# Fitting a nanobody to an ArsR family regulator

How does a binder cover a greasy surface without stranding the polar groups around it? This site, on an ArsR family transcriptional regulator from Methanomicrobia, mixes methionines, phenylalanines and other hydrophobic residues with charged side chains and exposed backbone. Any polar group that loses its water needs a new partner.

Target sequence: MEPSVKRTKIINDAADMVPLLQVFNSRLHSQVFDEVSAGWKTKEELDTITGKDTTKSLEALRQGGLVESRWRMPEPGQQPVLEYRTSYSEVRASFQCTMKEMSELIMISFSMDEGLRKLAEDIEAEVEKGNASLINLARVFERSPMFLKAIAKRSGRIAVKGQRLEIVRDRP

Starting nanobody: DVQLVESGGGLVQPGGSLRLSCAASESILDIAVLAWYRQGPGEQRELVAVIIRDFFAFYADSVKGRFTISRDNAKNMVYLLMSNLRPEDTAVYYCNRFQGTPWGQGTQVTVSS

Folding the sequences together gives this model.
């Protein structure tokens, strides 16, 4: 048992599961997540432990808000390097959704095929026009509010703000 | 192409318990999402339980609190522990990758009324 300071992520909206579920998209992502849960690790250390290039895994974790980084104090004469650990040591999920909705969440989290990418772009375009309410968007796209929020979380370009979607303005 | 073979079904009385097993032909370490489905008489196959790696399990409302999905990656096994069984749980139960094909033969669970 490894001691750690508890840093709990609370999930009370099913769509907020998407960043966590994306971690489990591949065995490598899951291995990296496990390692950085145990303590601060550099990319080089993770590459050595896993025997693979962990760049994409760290990028996915960072984009999902699941890791934090800091500069490791270098030895004299060495270049500083980033090290990573989980932003949270514990997840507490308390939400209700149908099994059909859960199936959709898993599909969205593990897949971003051309159809889903197109749908995310179409949702973004509607929000840009001012059609930002989840209820109206649900009617336009004939999808549940939960589905739309999951797409937004998957895309990273659309924020969920209560019962509305908003474009993330700090991106190109 | 991982083959998944279900077993452990049988006839039980209401309130009884069964543990279904699913043996994989090769390693399941790289299979992120494994699931149990069931198909009752004259019904479509429905998702009953899902396990994502060793981290999350999700259940249909009709079985929540009574069924437990688990996986043993070292033994390449998936399990469904069913307790407090009811006549409506009567079905052929299948194990598969989430939305995977092909389907195995399944294992029959019959809960006598």
């Amino acid at each position: 048992m490894e001691p750690s300071v508890k840093r709990t992520k609370i999930i009370n909206d099913a769509a907020d599961m998407v960043p966590l579920l994306q971690v489990f998209n591949s065995r490598l992502h899951s291995q990296v997540f496990d390692e950085v849960s145990a303590g601060w690790k550099t990319k080089e250390e993770l590459d050595t432990i896993t025997g693979k290039d962990t760049t994409k895994s760290l990028e996915a974790l960072r984009q999902g808000g699941l890791v934090e980084s800091r500069w490791r104090m270098p030895e004299p004469g060495q270049q500083p390097v980033l090290e990573y650990r989980t932003s949270y040591s514990e997840v507490r999920a308390s939400f209700q959704c149908t099994m059909k909705e859960m199936s959709e969440l898993i599909m969205i989290s593990f897949s971003m095929d051309e159809g889903l990418r197109k749908l995310a772009e179409d949702i973004e375009a509607e929000v840009e026009k001012g059609n930002a309410s989840l209820i109206n968007l649900a009617r336009v796209f004939e999808r549940s509010p939960m589905f739309l929020k999951a797409i937004a979380k998957r895309s990273g370009r659309i924020a969920v703000k209560g019962q509305r979607l908003e474009i993330v303005r700090d991106r190109p | 192409d991982v083959q998944l073979v279900e077993s452990g079904g049988g006839l039980v009385q209401p309130g009884g318990s069964l543990r279904l097993s699913c043996a994989a032909s090769e390693s399941i370490l790289d299979i992120a999402v494994l699931a149990w489905y069931r198909q009752g008489p004259g019904e479509q196959r429905e998702l009953v339980a899902v396990i994502i790696r060793d981290f999350f399990a999700f259940y249909a409302d009709s079985v929540k609190g009574r069924f437990t999905i688990s996986r043993d990656n070292a033994k390449n096994m998936v399990y469904l522990l069913m307790s407090n069984l009811r006549p409506e749980d009567t079905a052929v139960y299948y194990c598969n990758r989430f939305q995977g094909t092909p389907w195995g033969q399944g294992t029959q669970v019959t809960v006598s009324s």

All structures and outcomes here are computed predictions, with no laboratory measurement behind them. Numbering is sequential along each chain and follows no antibody scheme. Each trial edits the incumbent, the best design so far.

## 1. F58Y

Q: Binder Phe58, in CDR2, rests against target Met102. Is F58Y expected to weaken binding?

A: No, better binding is predicted, and F58Y is carried forward. Tyr58 contacts target Ala93, Phe95, Cys97, Met99 and Met102, and hydrogen-bonds to the Cys97 backbone. The added hydroxyl probably anchors the ring.

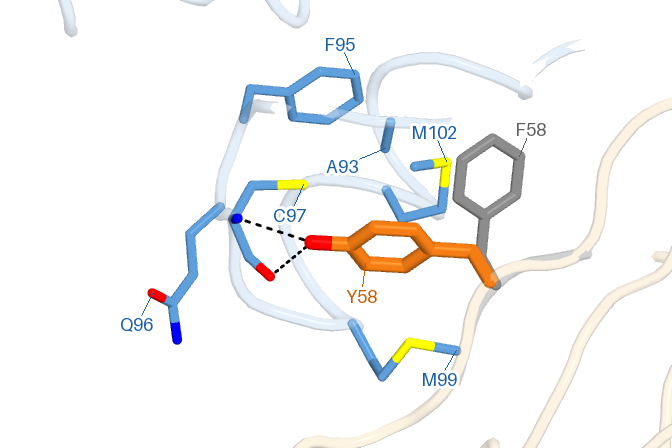
F58Y beside target Phe95, Cys97, Met99 and Met102, with the old side chain gray, the new orange and target residues blue. Dashes in these pictures mark polar contacts in a single prediction; the discussion ignores those that don't recur across predictions.

## 2. F55Y

Q: Binder Phe55, in CDR2, touches target Phe24, Phe33 and Glu90. Is F55Y a gain or a loss?

A: A predicted loss, so Phe55 stays. Tyrosine keeps both aromatic neighbours and hydrogen-bonds to target Asp34, but leaves Glu90. Apparently a new hydrogen bond need not bring a net benefit.

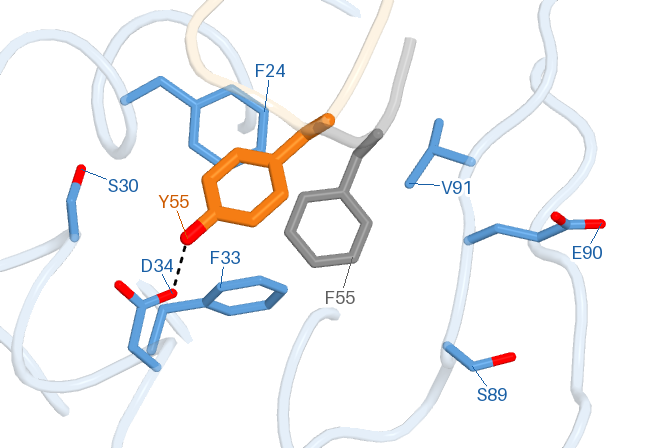
F55Y with target Phe24, Phe33, Asp34 and Glu90.

## 3. I52F

Q: Binder Ile52, in CDR2, nestles against target Leu21 and Phe24. Should we expect I52F to boost binding?

A: No, expect a steep decline. The variant cannot be placed reliably on the target, perhaps because a rigid ring overfills the space that isoleucine occupies.

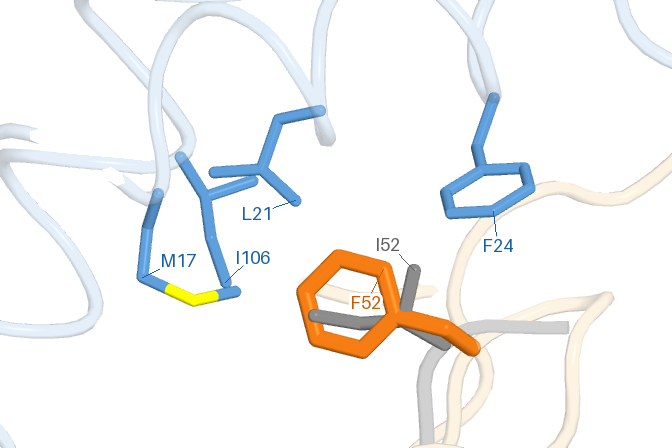
I52F overlaid on the earlier pose, near target Leu21, Phe24 and Ile106.

## 4. F55S

Q: What would you expect from F55S, which removes the binder ring touching target Phe24, Phe33 and Glu90?

A: It is predicted to weaken binding. Serine retains only the Phe24 contact and is probably too short to reach other partners.

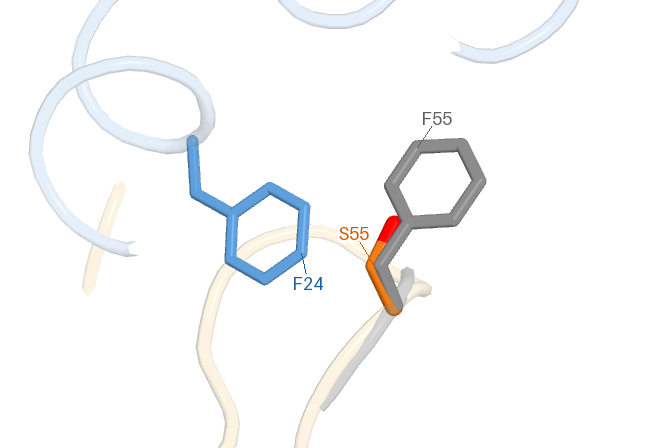
F55S beside target Phe24.

## 5. D30W and F55Y

Q: Binder Asp30, in CDR1, forms a salt bridge with target Arg27, while binder Phe55 meets target Phe24, Phe33 and Glu90. What are D30W and F55Y together likely to do?

A: They are predicted to diminish binding greatly, and no dependable complex emerges. F55Y alone costs less, which implicates D30W, plausibly through the lost charge pair or tryptophan's bulk.

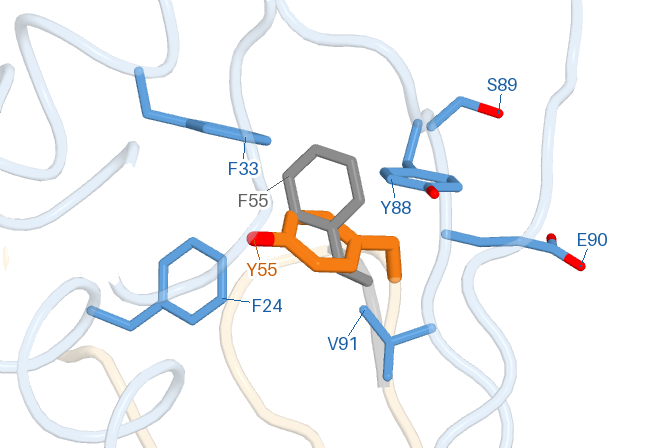
F55Y from the double variant, overlaid on the earlier pose near target Phe24, Phe33 and Glu90.

## 6. R53Y

Q: Binder Arg53, in CDR2, lies against target Phe24 and hydrogen-bonds to its backbone. We need a design at least as good as the incumbent; does R53Y clear that bar?

A: No, it is predicted to fall far short, and its placement is uncertain. Tyrosine probably cannot reproduce arginine's flexible reach toward a backbone carbonyl.

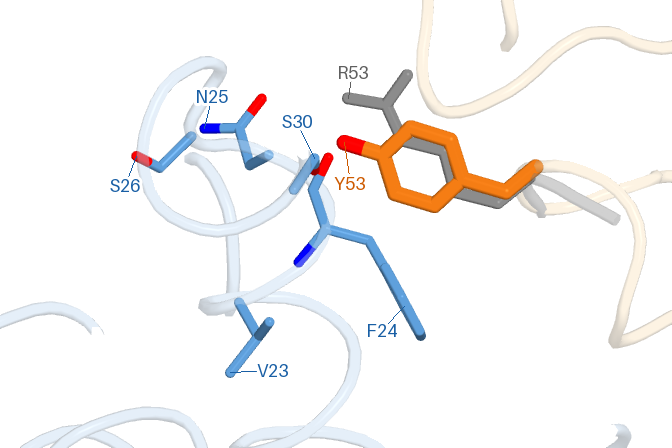
R53Y overlaid on the earlier pose, near target Phe24, Asn25 and Ser30.

## 7. F98V

Q: Binder Phe98, in CDR3, covers target Ser103 and Ile106. Is the F98V variant expected to bind less well than the incumbent?

A: Yes, it is predicted to bind far less well. There is no trustworthy structure to inspect, but the short valine may leave a gap against this target helix.

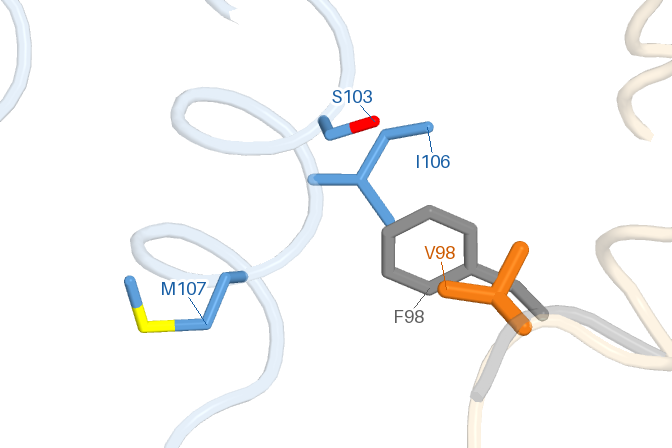
F98V overlaid on the earlier pose, near target Ser103, Ile106 and Met107.

## 8. F98W

Q: F98W offers those same target residues, Ser103 and Ile106, a larger ring. Is that a gain or a loss, in your view?

A: A large predicted loss, again without a settled binding geometry. Since both smaller and larger replacements suffer, this spot seems to suit phenylalanine's size and shape.

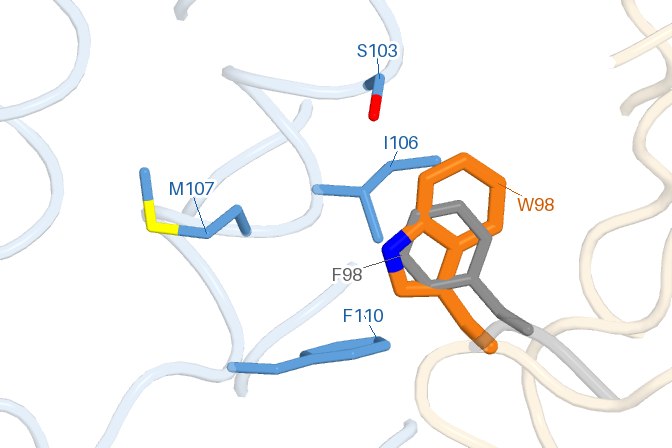
F98W with target Ser103, Ile106, Met107 and Phe110.

## 9. F55W

Q: Return to binder Phe55 and its target neighbours Phe24, Phe33 and Glu90. Should we expect a boost from F55W?

A: No, expect a decline. Tryptophan keeps both phenylalanines and exchanges Glu90 for target Leu20 and Val91. These look like suitable hydrophobic partners, so the contacts do not explain the result.

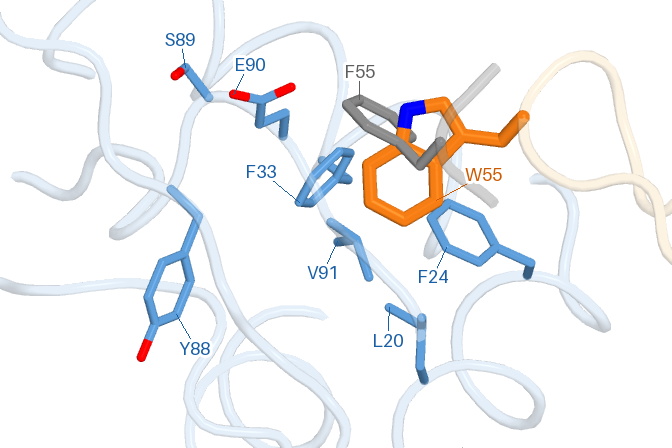
F55W with target Leu20, Phe24, Phe33 and Val91.

## 10. Y58L

Q: Binder Tyr58 bonds to the target's Cys97 backbone amid Ala93, Phe95, Met99 and Met102. What would Y58L do to binding, if anything?

A: It is expected to weaken it severely, and the prediction finds no convincing arrangement. Leucine has neither ring nor hydroxyl, suggesting that hydrophobicity alone is insufficient here.

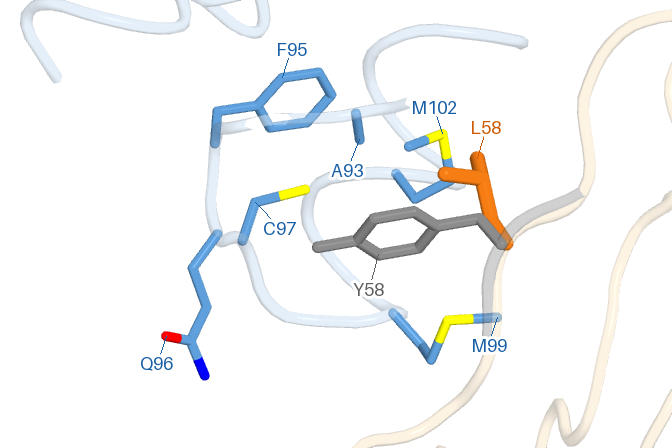
Y58L overlaid on the earlier pose, near target Phe95, Cys97 and Met102.

## 11. F55L

Q: Binder Phe55 still sits against target Phe24, Phe33 and Glu90. What is F55L likely to do to binding?

A: Enhance it, by prediction, and F55L joins F58Y in the incumbent. Leu55 touches target Phe24, Phe33, Ser89 and Val91, and its backbone hydrogen-bonds to that of Val91. Elsewhere, binder Ala32 gains contact with target Phe24, while binder Arg53 loses its bond to that residue's backbone. Leucine may let the loop settle against the target strand while preserving hydrophobic contact.

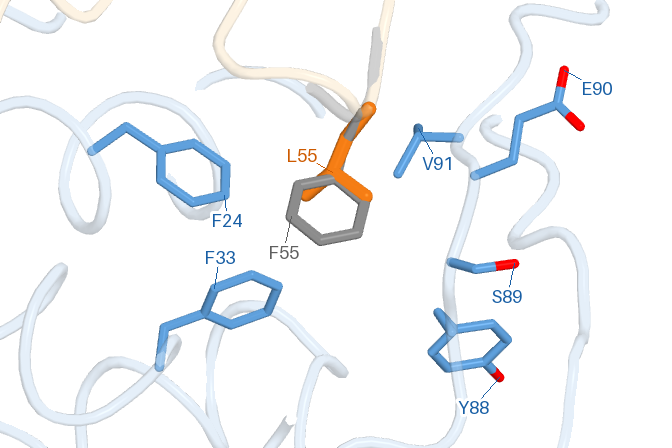
F55L with target Phe24, Phe33, Ser89 and Val91.

## 12. Y58F

Q: Y58F removes the hydroxyl from binder Tyr58, which bonds to the target's Cys97 backbone. Does this variant at least match the incumbent?

A: No, it falls far short in the prediction and has no reliable placement. With the ring preserved, the hydroxyl's hydrogen bond is the likely missing piece. The starting design does form a modelled interface with Phe58, so the cost may depend on the surrounding loop.

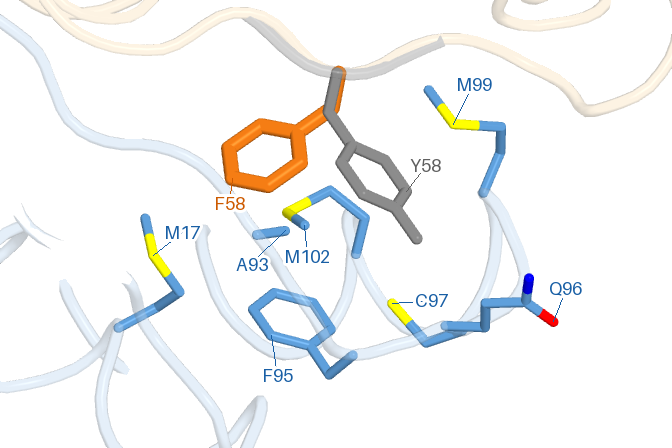
Y58F overlaid on the earlier pose, near target Ala93, Cys97 and Met102.

## 13. L55R

Q: Binder Leu55 contacts target Phe24, Phe33 and Ser89 and pairs backbones with Val91. Is L55R expected to weaken binding?

A: No, comparable binding is predicted, and Leu55 stays. Arginine keeps only Phe24 of those partners, but adds a salt bridge to target Asp34 and a hydrogen bond to the target's Ser30 backbone. Polar gains, along with shifts elsewhere, seem to offset the losses.

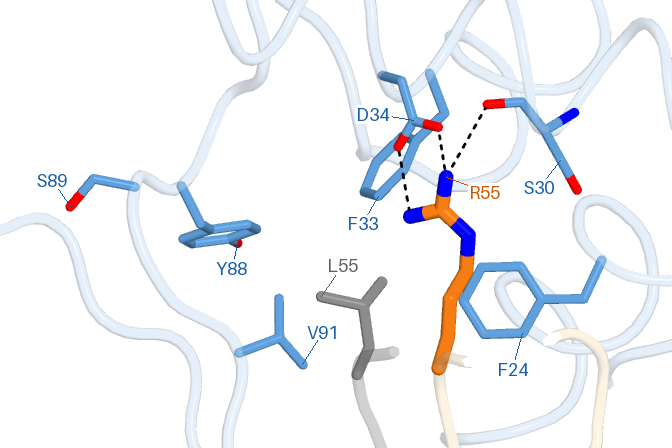
L55R with target Phe24, Ser30 and Asp34.

## 14. T101R

Q: Binder Thr101, in CDR3, has no consistent contact with the target. Is T101R a gain or a loss?

A: Seemingly neither; the prediction is a wash, and Thr101 stays. Arginine finds no lasting partner either, which probably explains the indifference.

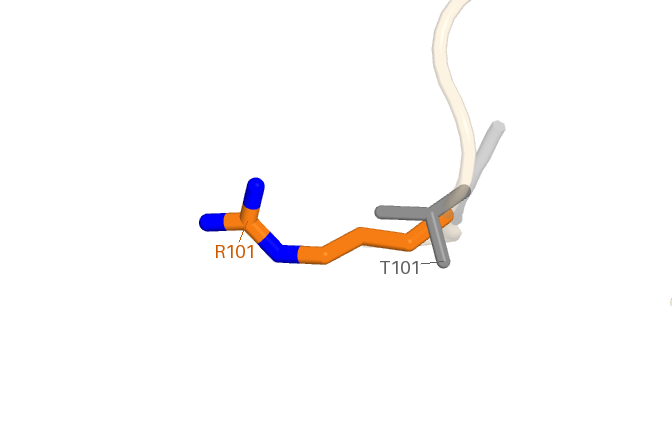
T101R, with no target residue near enough to draw.

## 15. D54Y and Y59R

Q: In the binder's CDR2, Asp54 grazes target Ser89 and Tyr59 brushes target Met99. Should we expect D54Y with Y59R to boost binding?

A: No, expect a sharp decline. Tyr54 finds no stable partner, and Arg59 only skims Met99. Among other shifts, binder Leu55 loses target Phe33, and binder Arg53 loses a hydrogen bond to target Ser30. The loop may be disturbed, but neither edit can be blamed individually.

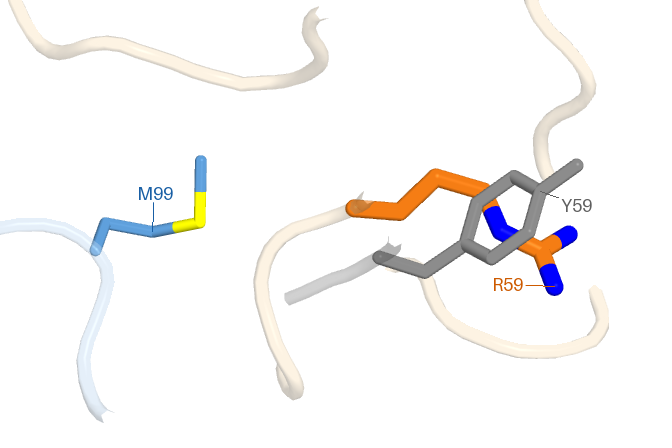
Y59R beside target Met99.

## 16. D54N and L55Y

Q: Binder Asp54 lightly touches target Ser89, and binder Leu55 meets target Phe24, Phe33, Ser89 and Val91. What would you expect D54N with L55Y to do to binding?

A: The pair is predicted to strengthen it, and both edits are kept. Asn54 still only grazes Ser89. Tyr55 contacts Phe24 and Phe33, retains the backbone bond with Val91 and hydrogen-bonds to target Asp34. Binder Arg53 regains its bond to the target's Phe24 backbone.

Only D54N separates this design from the variant in trial 2, so asparagine appears to help, at least beside Tyr55. Its direct contacts do not say why; removing a negative charge near the target's acidic residues is one possibility.

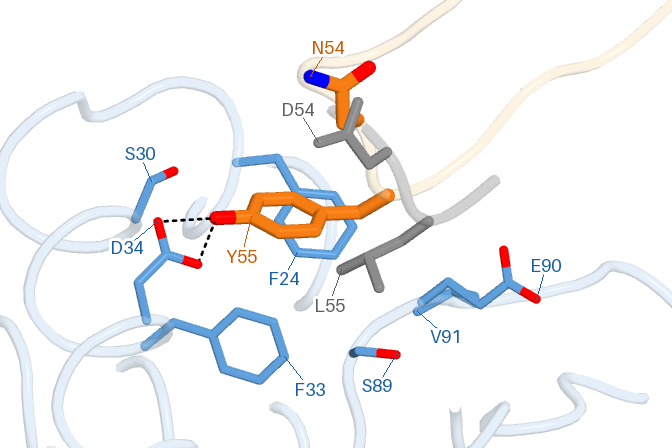
L55Y and D54N with target Phe24, Phe33, Asp34, Ser89 and Val91.

## The resulting design

The best design comes from trial 16. Relative to the start it carries D54N, F55Y and F58Y, and it is predicted to bind far better, with a confidently modelled interface.

Final sequence: DVQLVESGGGLVQPGGSLRLSCAASESILDIAVLAWYRQGPGEQRELVAVIIRNYFAYYADSVKGRFTISRDNAKNMVYLLMSNLRPEDTAVYYCNRFQGTPWGQGTQVTVSS

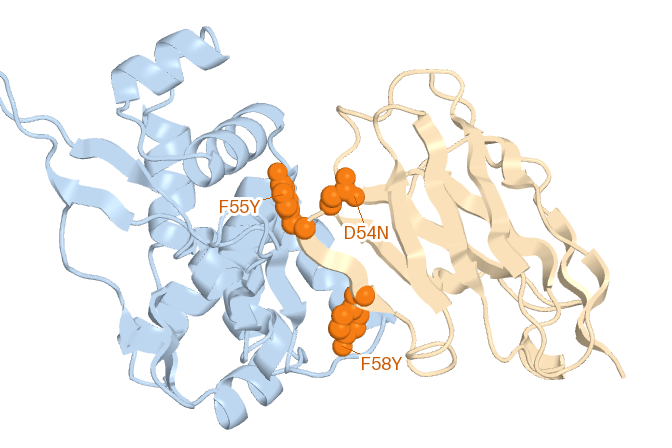
The whole complex, with the target pale blue, the binder pale orange and the side chains changed from the start as orange spheres.

## What does this target want?

The predictions favor a binder whose CDR2 combines hydrophobic packing with hydrogen bonds to the target's backbone. Tyr58 is the clearest case, its hydroxyl reaching target Cys97. Around target Phe24, they favor a compact Ile52 and a long, hydrogen-donating Arg53. Outside that loop, they favor binder Phe98 against target Ser103 and Ile106 and, on less direct evidence, binder Asp30 paired with target Arg27.

Binder position 55 admits several solutions. Beside Asp54, leucine and arginine fare best, while serine, tryptophan and tyrosine trail phenylalanine. Tyrosine beside Asn54 is the most favored combination tried, engaging both target Asp34 and the Val91 backbone.

The predictions argue against removing the binder's Tyr58 hydroxyl, resizing Phe98, putting aromatic rings at positions 52 or 53, or combining D54Y with Y59R. Added hydrophobic bulk alone brings no predicted benefit where it is tried.